Side-chain swaps in a minibinder against a calcium-binding protein

The target was a calcium-binding protein from Micrococcaceae.

Target sequence: MEVPTARRVRNAAAGLILAVTLIAGTTPAQASERPIDITGYSVSSLTVADSNCRNVTVKASSKVKSDYDDAYAIIDVTRNGGVVHSLWFENRKVSDRATICPSWDGLGAYKVGPADVSASYSYWDSYYQSTWTEYVDYTDRTSKTFYVRGKTKSSLTAKRSGSKVALTAKAQVYSPEKYRYGQYNAKKAKFQVKSGNSWKTLKTVNLKKGTAKLTVKQSKKKSYRLSIPTASWATATNSKSVSK

Starting binder: MTMAEKLFKRLAVSVAKETGLFEEFQDIIRNGGLKDAEKLLNYMELYDDFSPSTLFLLKRWIEHKEREEREK

The predicted pose of the binder on its target:
Amino acid sequence: MEVPTARRVRNAAAGLILAVTLIAGTTPAQASERPIDITGYSVSSLTVADSNCRNVTVKASSKVKSDYDDAYAIIDVTRNGGVVHSLWFENRKVSDRATICPSWDGLGAYKVGPADVSASYSYWDSYYQSTWTEYVDYTDRTSKTFYVRGKTKSSLTAKRSGSKVALTAKAQVYSPEKYRYGQYNAKKAKFQVKSGNSWKTLKTVNLKKGTAKLTVKQSKKKSYRLSIPTASWATATNSKSVSK
Amino acid sequence: MTMAEKLFKRLAVSVAKETGLFEEFQDIIRNGGLKDAEKLLNYMELYDDFSPSTLFLLKRWIEHKEREEREK
Repeated sequence: MEVPTARRVRNAAAGLILAVTLIAGTTPAQASERPIDITGYSVSSLTVADSNCRNVTVKASSKVKSDYDDAYAIIDVTRNGGVVHSLWFENRKVSDRATICPSWDGLGAYKVGPADVSASYSYWDSYYQSTWTEYVDYTDRTSKTFYVRGKTKSSLTAKRSGSKVALTAKAQVYSPEKYRYGQYNAKKAKFQVKSGNSWKTLKTVNLKKGTAKLTVKQSKKKSYRLSIPTASWATATNSKSVSK
Repeated sequence: MTMAEKLFKRLAVSVAKETGLFEEFQDIIRNGGLKDAEKLLNYMELYDDFSPSTLFLLKRWIEHKEREEREK
């Protein structure tokens, strides 16, 4: 946990309002407490099937523990270390919207936080007959990961030849920078056959050029599907089943 | 990186998104420093209808620049 750094700056008397309320007993030592302590973020992952920019609501949980006149937090949403959008929270504002433009910002893991917090208060120093401003700046390292995933599609076809069934699987994922679906080289995709109320994995494969094939020995009519797990940048999908 | 520098980079991202000028601001967003401030402000003058979030970033950036001058 980063300890806030307190700084004191004398305001220029000329051009400043001298209507500062005298508060007896106020001391600079009270300014060392964290004005905003972020304890967590709430944000939902997205699935995209078009290239339009969209907003994601980010809410923060925080503890506000100071009598600062002015306090705010700037929170970055990043991907691969690059700033996608910056959010602000202050006093009673604990929710903001980040704009995600998938064609520019990309798919994959996004991070909310850390936040830069800044706060100040001013007081009249009767000894110096001037207004002083106390500043506190620090980084709140609270963060949360969320995902922006391309929508996927999968299909399976089956062709029987005697006691053999040839399965052909295809997959697509939405590519925001290309404004269309393209081939999806899914990893750990599973050819499955239905067994009772569940699915038995026949083989785990990696798709190439968005395609994979498997031939199995099976003389009886069975139902088959392709099952693709979730990736950081692409949704999970199961194909429609095919009976042959 | 100073707070003013951080706020400037964040402001550039917000302006780029609200104007659609991603290519024009790409260098500032990725590598930018305060030397590009005149360019950013000129674009903002041309596109004078910005969100409260963008105006908040602008306000805080100016405040931190002024504060840093007083602390010298």

All structures and binding outcomes here were predicted by computation, and none was measured.

Trial 1 combined K6E, L7D, F22L and E71D, and was predicted to be very harmful relative to the starting binder, the first parent. The variant could not be placed reliably on the target. In the parent, K6 formed a salt bridge with target D116, F22 lay against target W104, and E71 paired with target R7. Reversing the charge beside D116 may have caused repulsion, but no swap could be blamed individually.

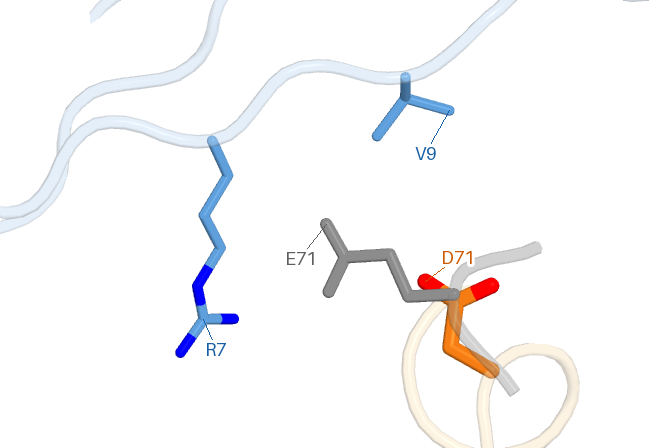
E71D near target R7 and V9, with the variant overlaid on the parent's pose, the old side chain gray, the new one orange and target residues blue. Each close-up shows one of several predicted models, with close polar atoms joined by dashes; the text counts only contacts that most of the models share.

In trial 2, F22Y, E23D, Q26N and R67Q were together predicted to be harmful. Binder Y22 still met target W104, while D23 and N26 made no lasting contact. Binder Q67 stayed against target Y135 but lacked arginine's salt bridge to target D137, a plausible though unisolated cause.

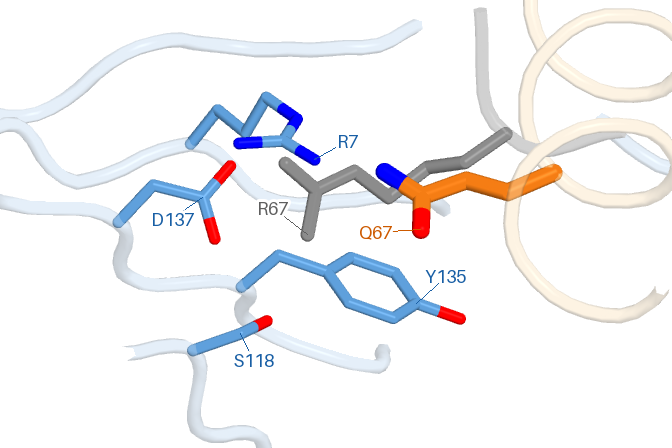
R67Q with target R7, S118, Y135 and D137.

Trial 3, the single swap R10V, was predicted to be harmful. From the binder's first helix, arginine had rested against target I74 and S86 and bridged to D76 and D116. Valine retained only the S86 contact. This acidic patch apparently suited a long, positive side chain better than a short, nonpolar one.

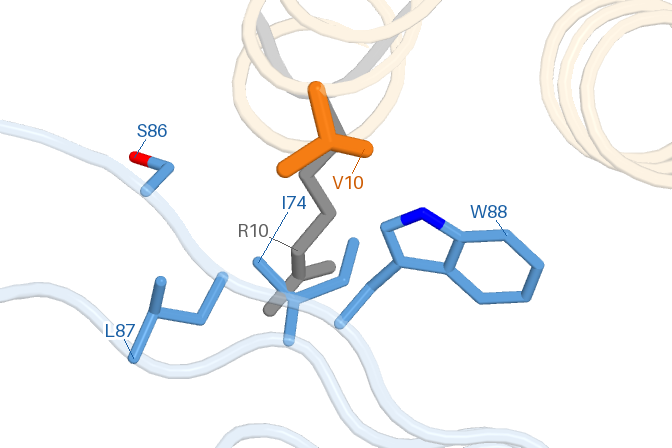
R10V with target I74, S86, L87 and W88, the parent overlaid on the new pose.

F56L, in the binder's fourth helix, was predicted to be harmful in trial 4. Phenylalanine had covered target Y72, I74 and W88. Leucine kept W88 and met E90 but lost the other two, suggesting that it spanned this hydrophobic surface less well than a broad ring.

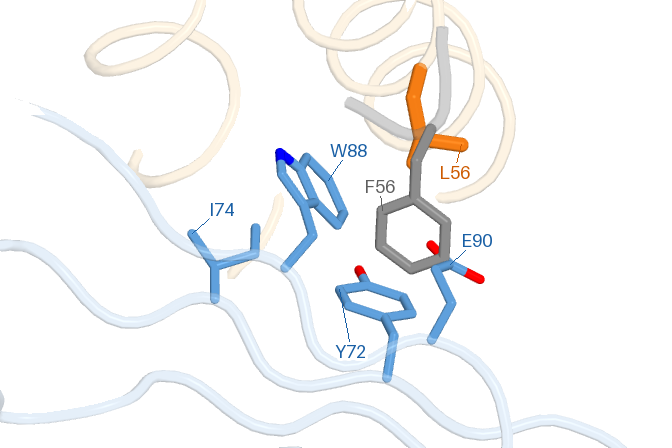
F56L with target Y72, I74, W88 and E90.

Trial 5 brought together M3F, L55I, L58Y and R60K and was predicted to be harmless, with no gain to displace the parent. Binder F3 touched target Y72 and S118 as well as D116. Binder K60 preserved arginine's contacts, and positions 55 and 58 had no steady hold on the target before or after.

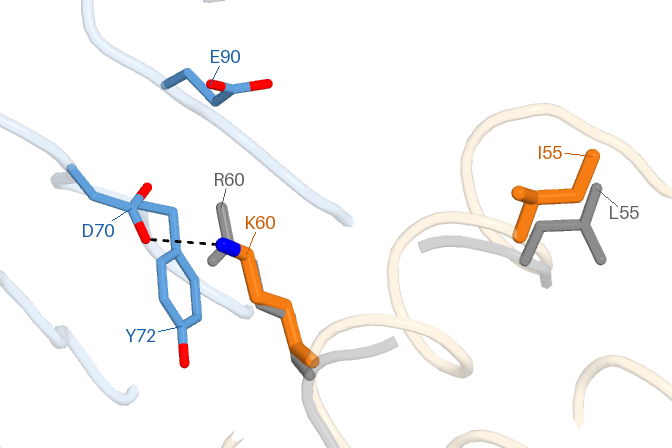
R60K and L55I with target D70, Y72 and E90.

In trial 6, F56Y was predicted to be harmless, about level with the parent, and was not kept. Tyrosine remained against target I74 and W88, left Y72 and formed a hydrogen bond to E90. The new polar contact may have offset the lost packing.

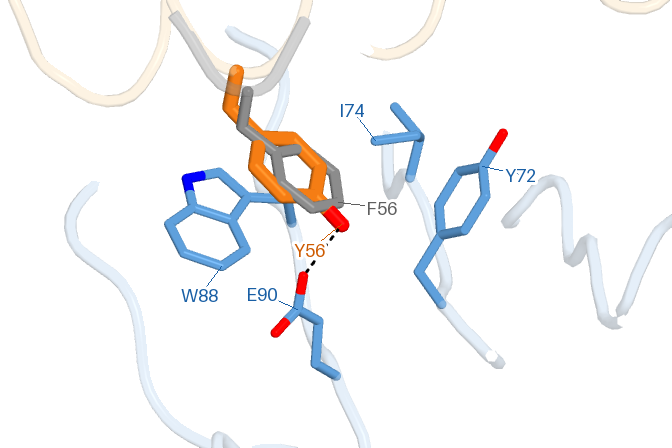
F56Y with target Y72, I74, W88 and E90.

Trial 7 made R60K alone, which was predicted to be helpful and gave a new parent. In the binder's fourth helix, both arginine and lysine formed a salt bridge with target D70 and leaned on target Y72. The contacts therefore did not explain the preference for lysine.

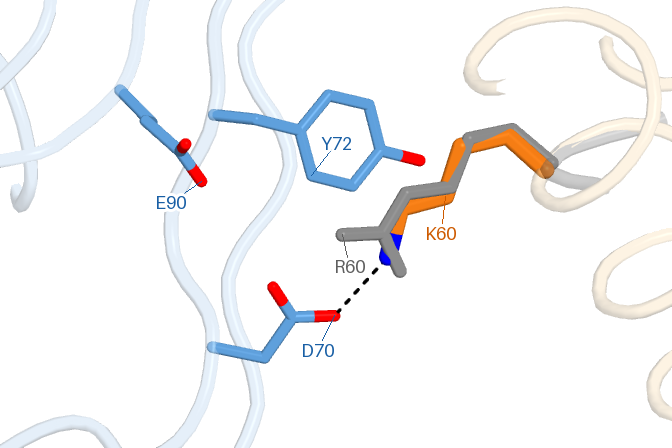
R60K with target D70, Y72 and E90.

For L57I, in trial 8, the predicted effect was very harmful. Binder L57 had sat against target I74, whereas isoleucine only grazed I74 and S86. Farther off, binder K17 lost its hydrogen bond to the backbone of target T99. Isoleucine branches closer to the main chain than leucine, and this difference in shape may have shifted how the binder was seated.

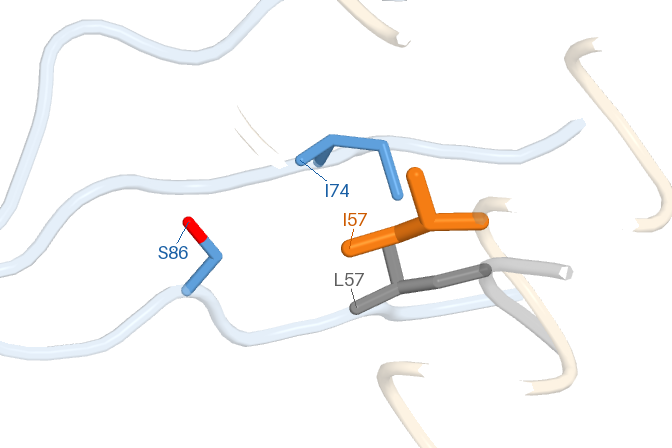
L57I with target I74 and S86.

Trial 9, F56A, was predicted to be very harmful. Alanine touched target W88 but no longer reached Y72 or I74. Binder L57 and K60 picked up contact with W88, evidently without making up the loss. Together with the milder setback from leucine, this suggested that position 56 needed bulk to cover the patch.

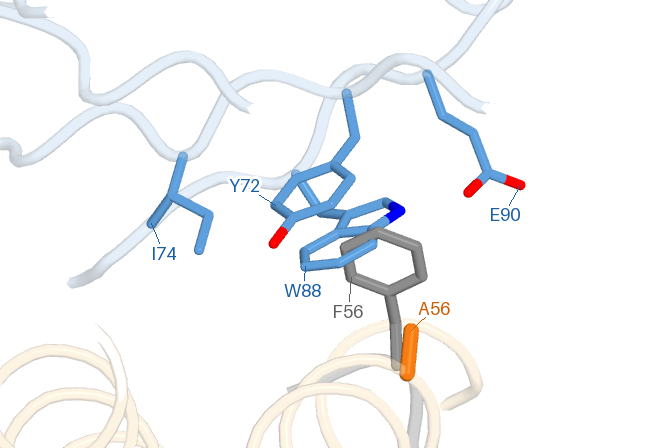
F56A with target Y72, I74, W88 and E90.

In trial 10, M3R was predicted to be helpful, and it joined K60 in the parent. Methionine, near the start of the binder's first helix, had simply rested on target D116. Arginine formed salt bridges with target D116 and D137 and hydrogen bonds to S118 and the backbones of V117 and Y138. Its positive guanidinium group can donate hydrogen bonds in several directions, which probably suited this cluster of oxygen atoms.

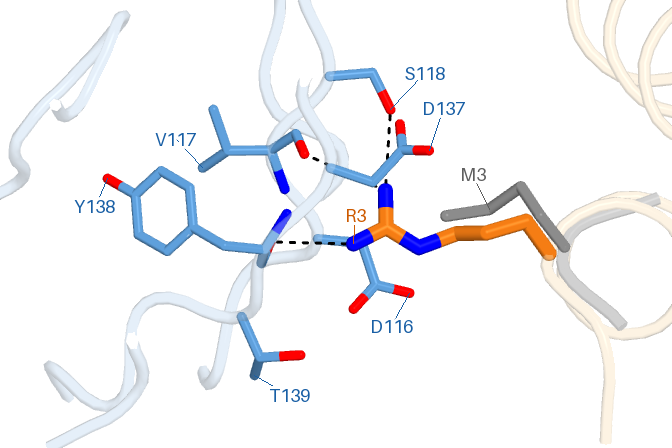
M3R with target D116, V117, S118, D137, Y138 and T139.

Trial 11 combined R3M, F22Y, E23P and R30E, a set predicted to be very harmful. Restoring methionine removed the polar network at binder position 3. Binder Y22 still met target W104, while P23 and E30 had no persistent target contact. The loss of R3 probably contributed, given trial 10, though the other swaps may have added to the damage.

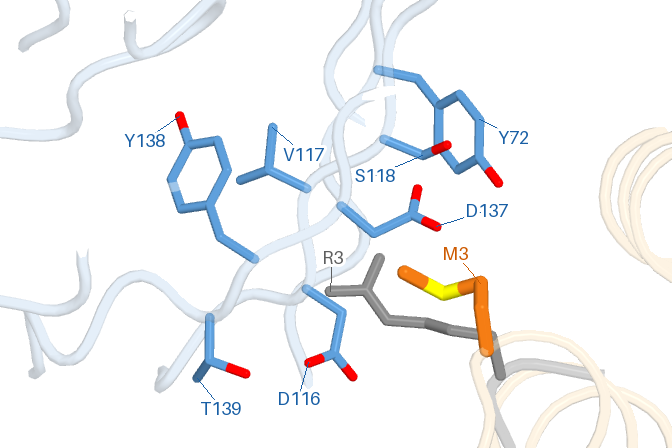
R3M with target Y72, D116, V117, S118, D137, Y138 and T139.

Trial 12 repeated F56Y on the parent carrying R3 and K60, and here it was predicted to be very harmful. Tyrosine held only target W88, losing Y72 and I74 without forming the hydrogen bond to E90 seen in trial 6. Its fit appeared to depend on the rest of the binder, so an aromatic ring alone was no guarantee.

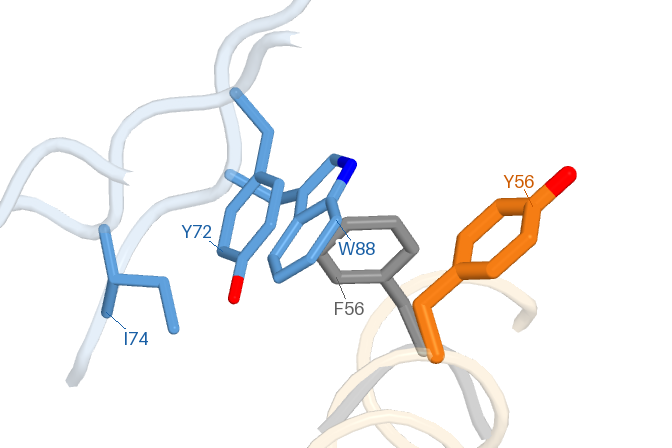
F56Y with target Y72, I74 and W88.

In trial 13, E23L, F50M, S53K and F56Y were jointly predicted to be helpful, and all four passed into the parent. Binder L23, in a loop, settled against target W104, which glutamate had only brushed. Binder S53 had made a hydrogen bond to target D96. The longer lysine formed a salt bridge there, lay along target H85, S86 and W88, and hydrogen-bonded to the backbones of S86 and R97. Binder Y56 touched target I74 and W88, and M50 made no steady contact. The added contacts pointed to K53 and L23, but neither was tested alone.

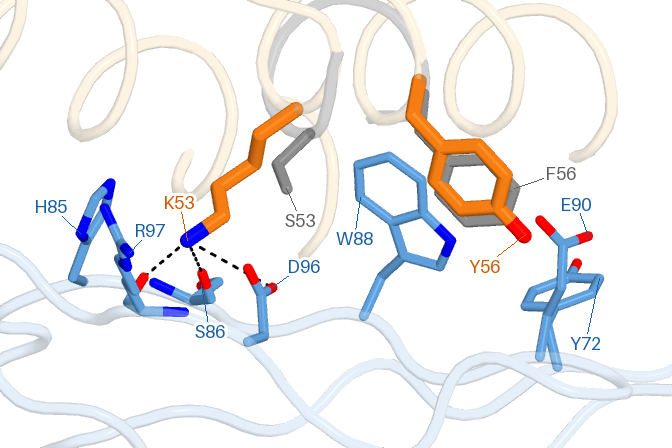
S53K and F56Y with target Y72, H85, S86, W88, E90, D96 and R97.

K6H, in trial 14, was predicted to be very harmful. No reliable complex emerged, so the histidine's contacts were unknown. The parent's lysine had paired with target D116, and histidine, shorter and mostly uncharged at neutral pH, probably could not replace that salt bridge. This reading also fitted trial 1, which included K6E.

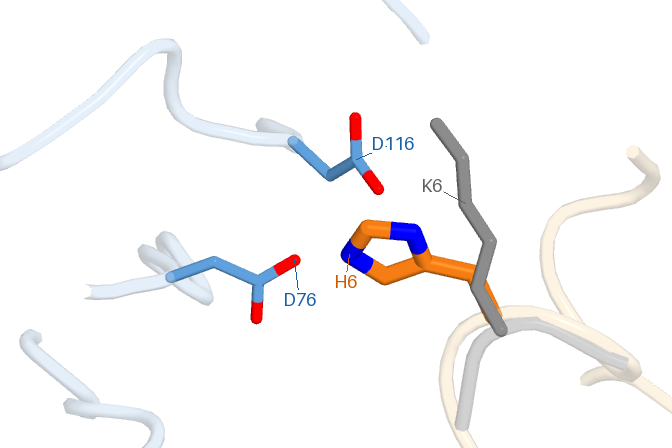
K6H with target D76 and D116, the variant overlaid on the parent's pose.

Trial 15 made R3Y, L57S, K60S and E63V, together predicted to be very harmful. The variant's position on the target was uncertain. The swaps removed the side chains behind the R3 network, the L57 contact with target I74 and the K60 bridge to target D70. Any benefit of removing binder E63, a like charge beside D70, could not be separated from those losses.

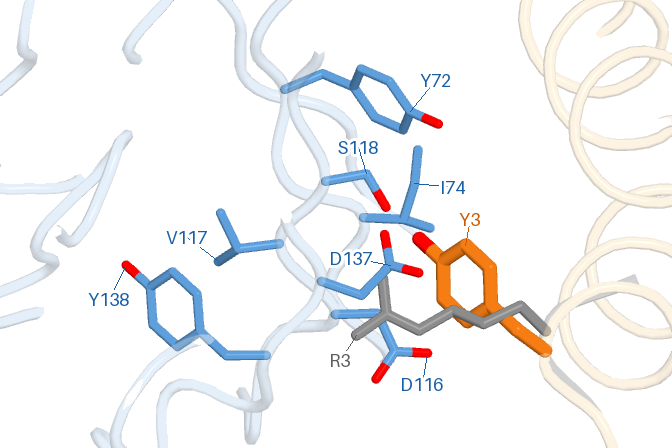
R3Y with target Y72, I74, D116, V117, S118, D137 and Y138, the variant overlaid on the parent's pose.

The best design came from trial 13. It carried M3R, E23L, F50M, S53K, F56Y and R60K, had a confidently modelled interface, and was predicted to be far better than the starting binder.

Final binder: MTRAEKLFKRLAVSVAKETGLFLEFQDIIRNGGLKDAEKLLNYMELYDDMSPKTLYLLKKWIEHKEREEREK

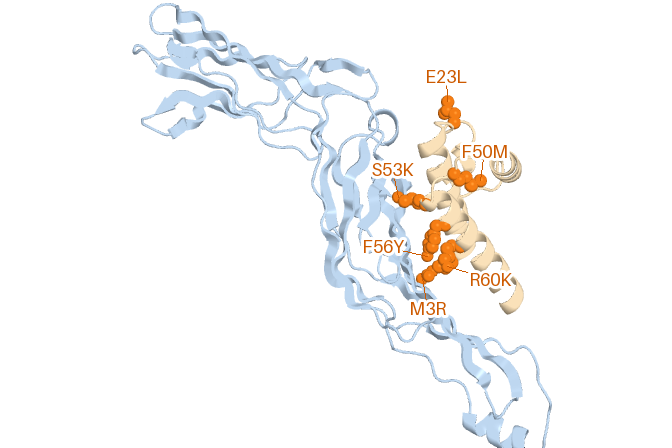
The final complex, with the target pale blue, the binder pale orange and side chains that differ from the start as orange spheres.

The predictions favored long, positive binder side chains facing the target's aspartates: R3 at D116 and D137, K6 at D116, R10 at D76 and D116, and lysine over arginine at position 60, facing D70. Binder K53 at target D96, R67 at target D137 and a nonpolar L23 on target W104 had support only from combined swaps. On the target's hydrophobic patch of Y72, I74 and W88, the predictions favored leucine at binder position 57 and a large ring at 56, where tyrosine served only in some settings. They argued against removing the positive charges, shrinking residue 56, or treating isoleucine as interchangeable with leucine at 57.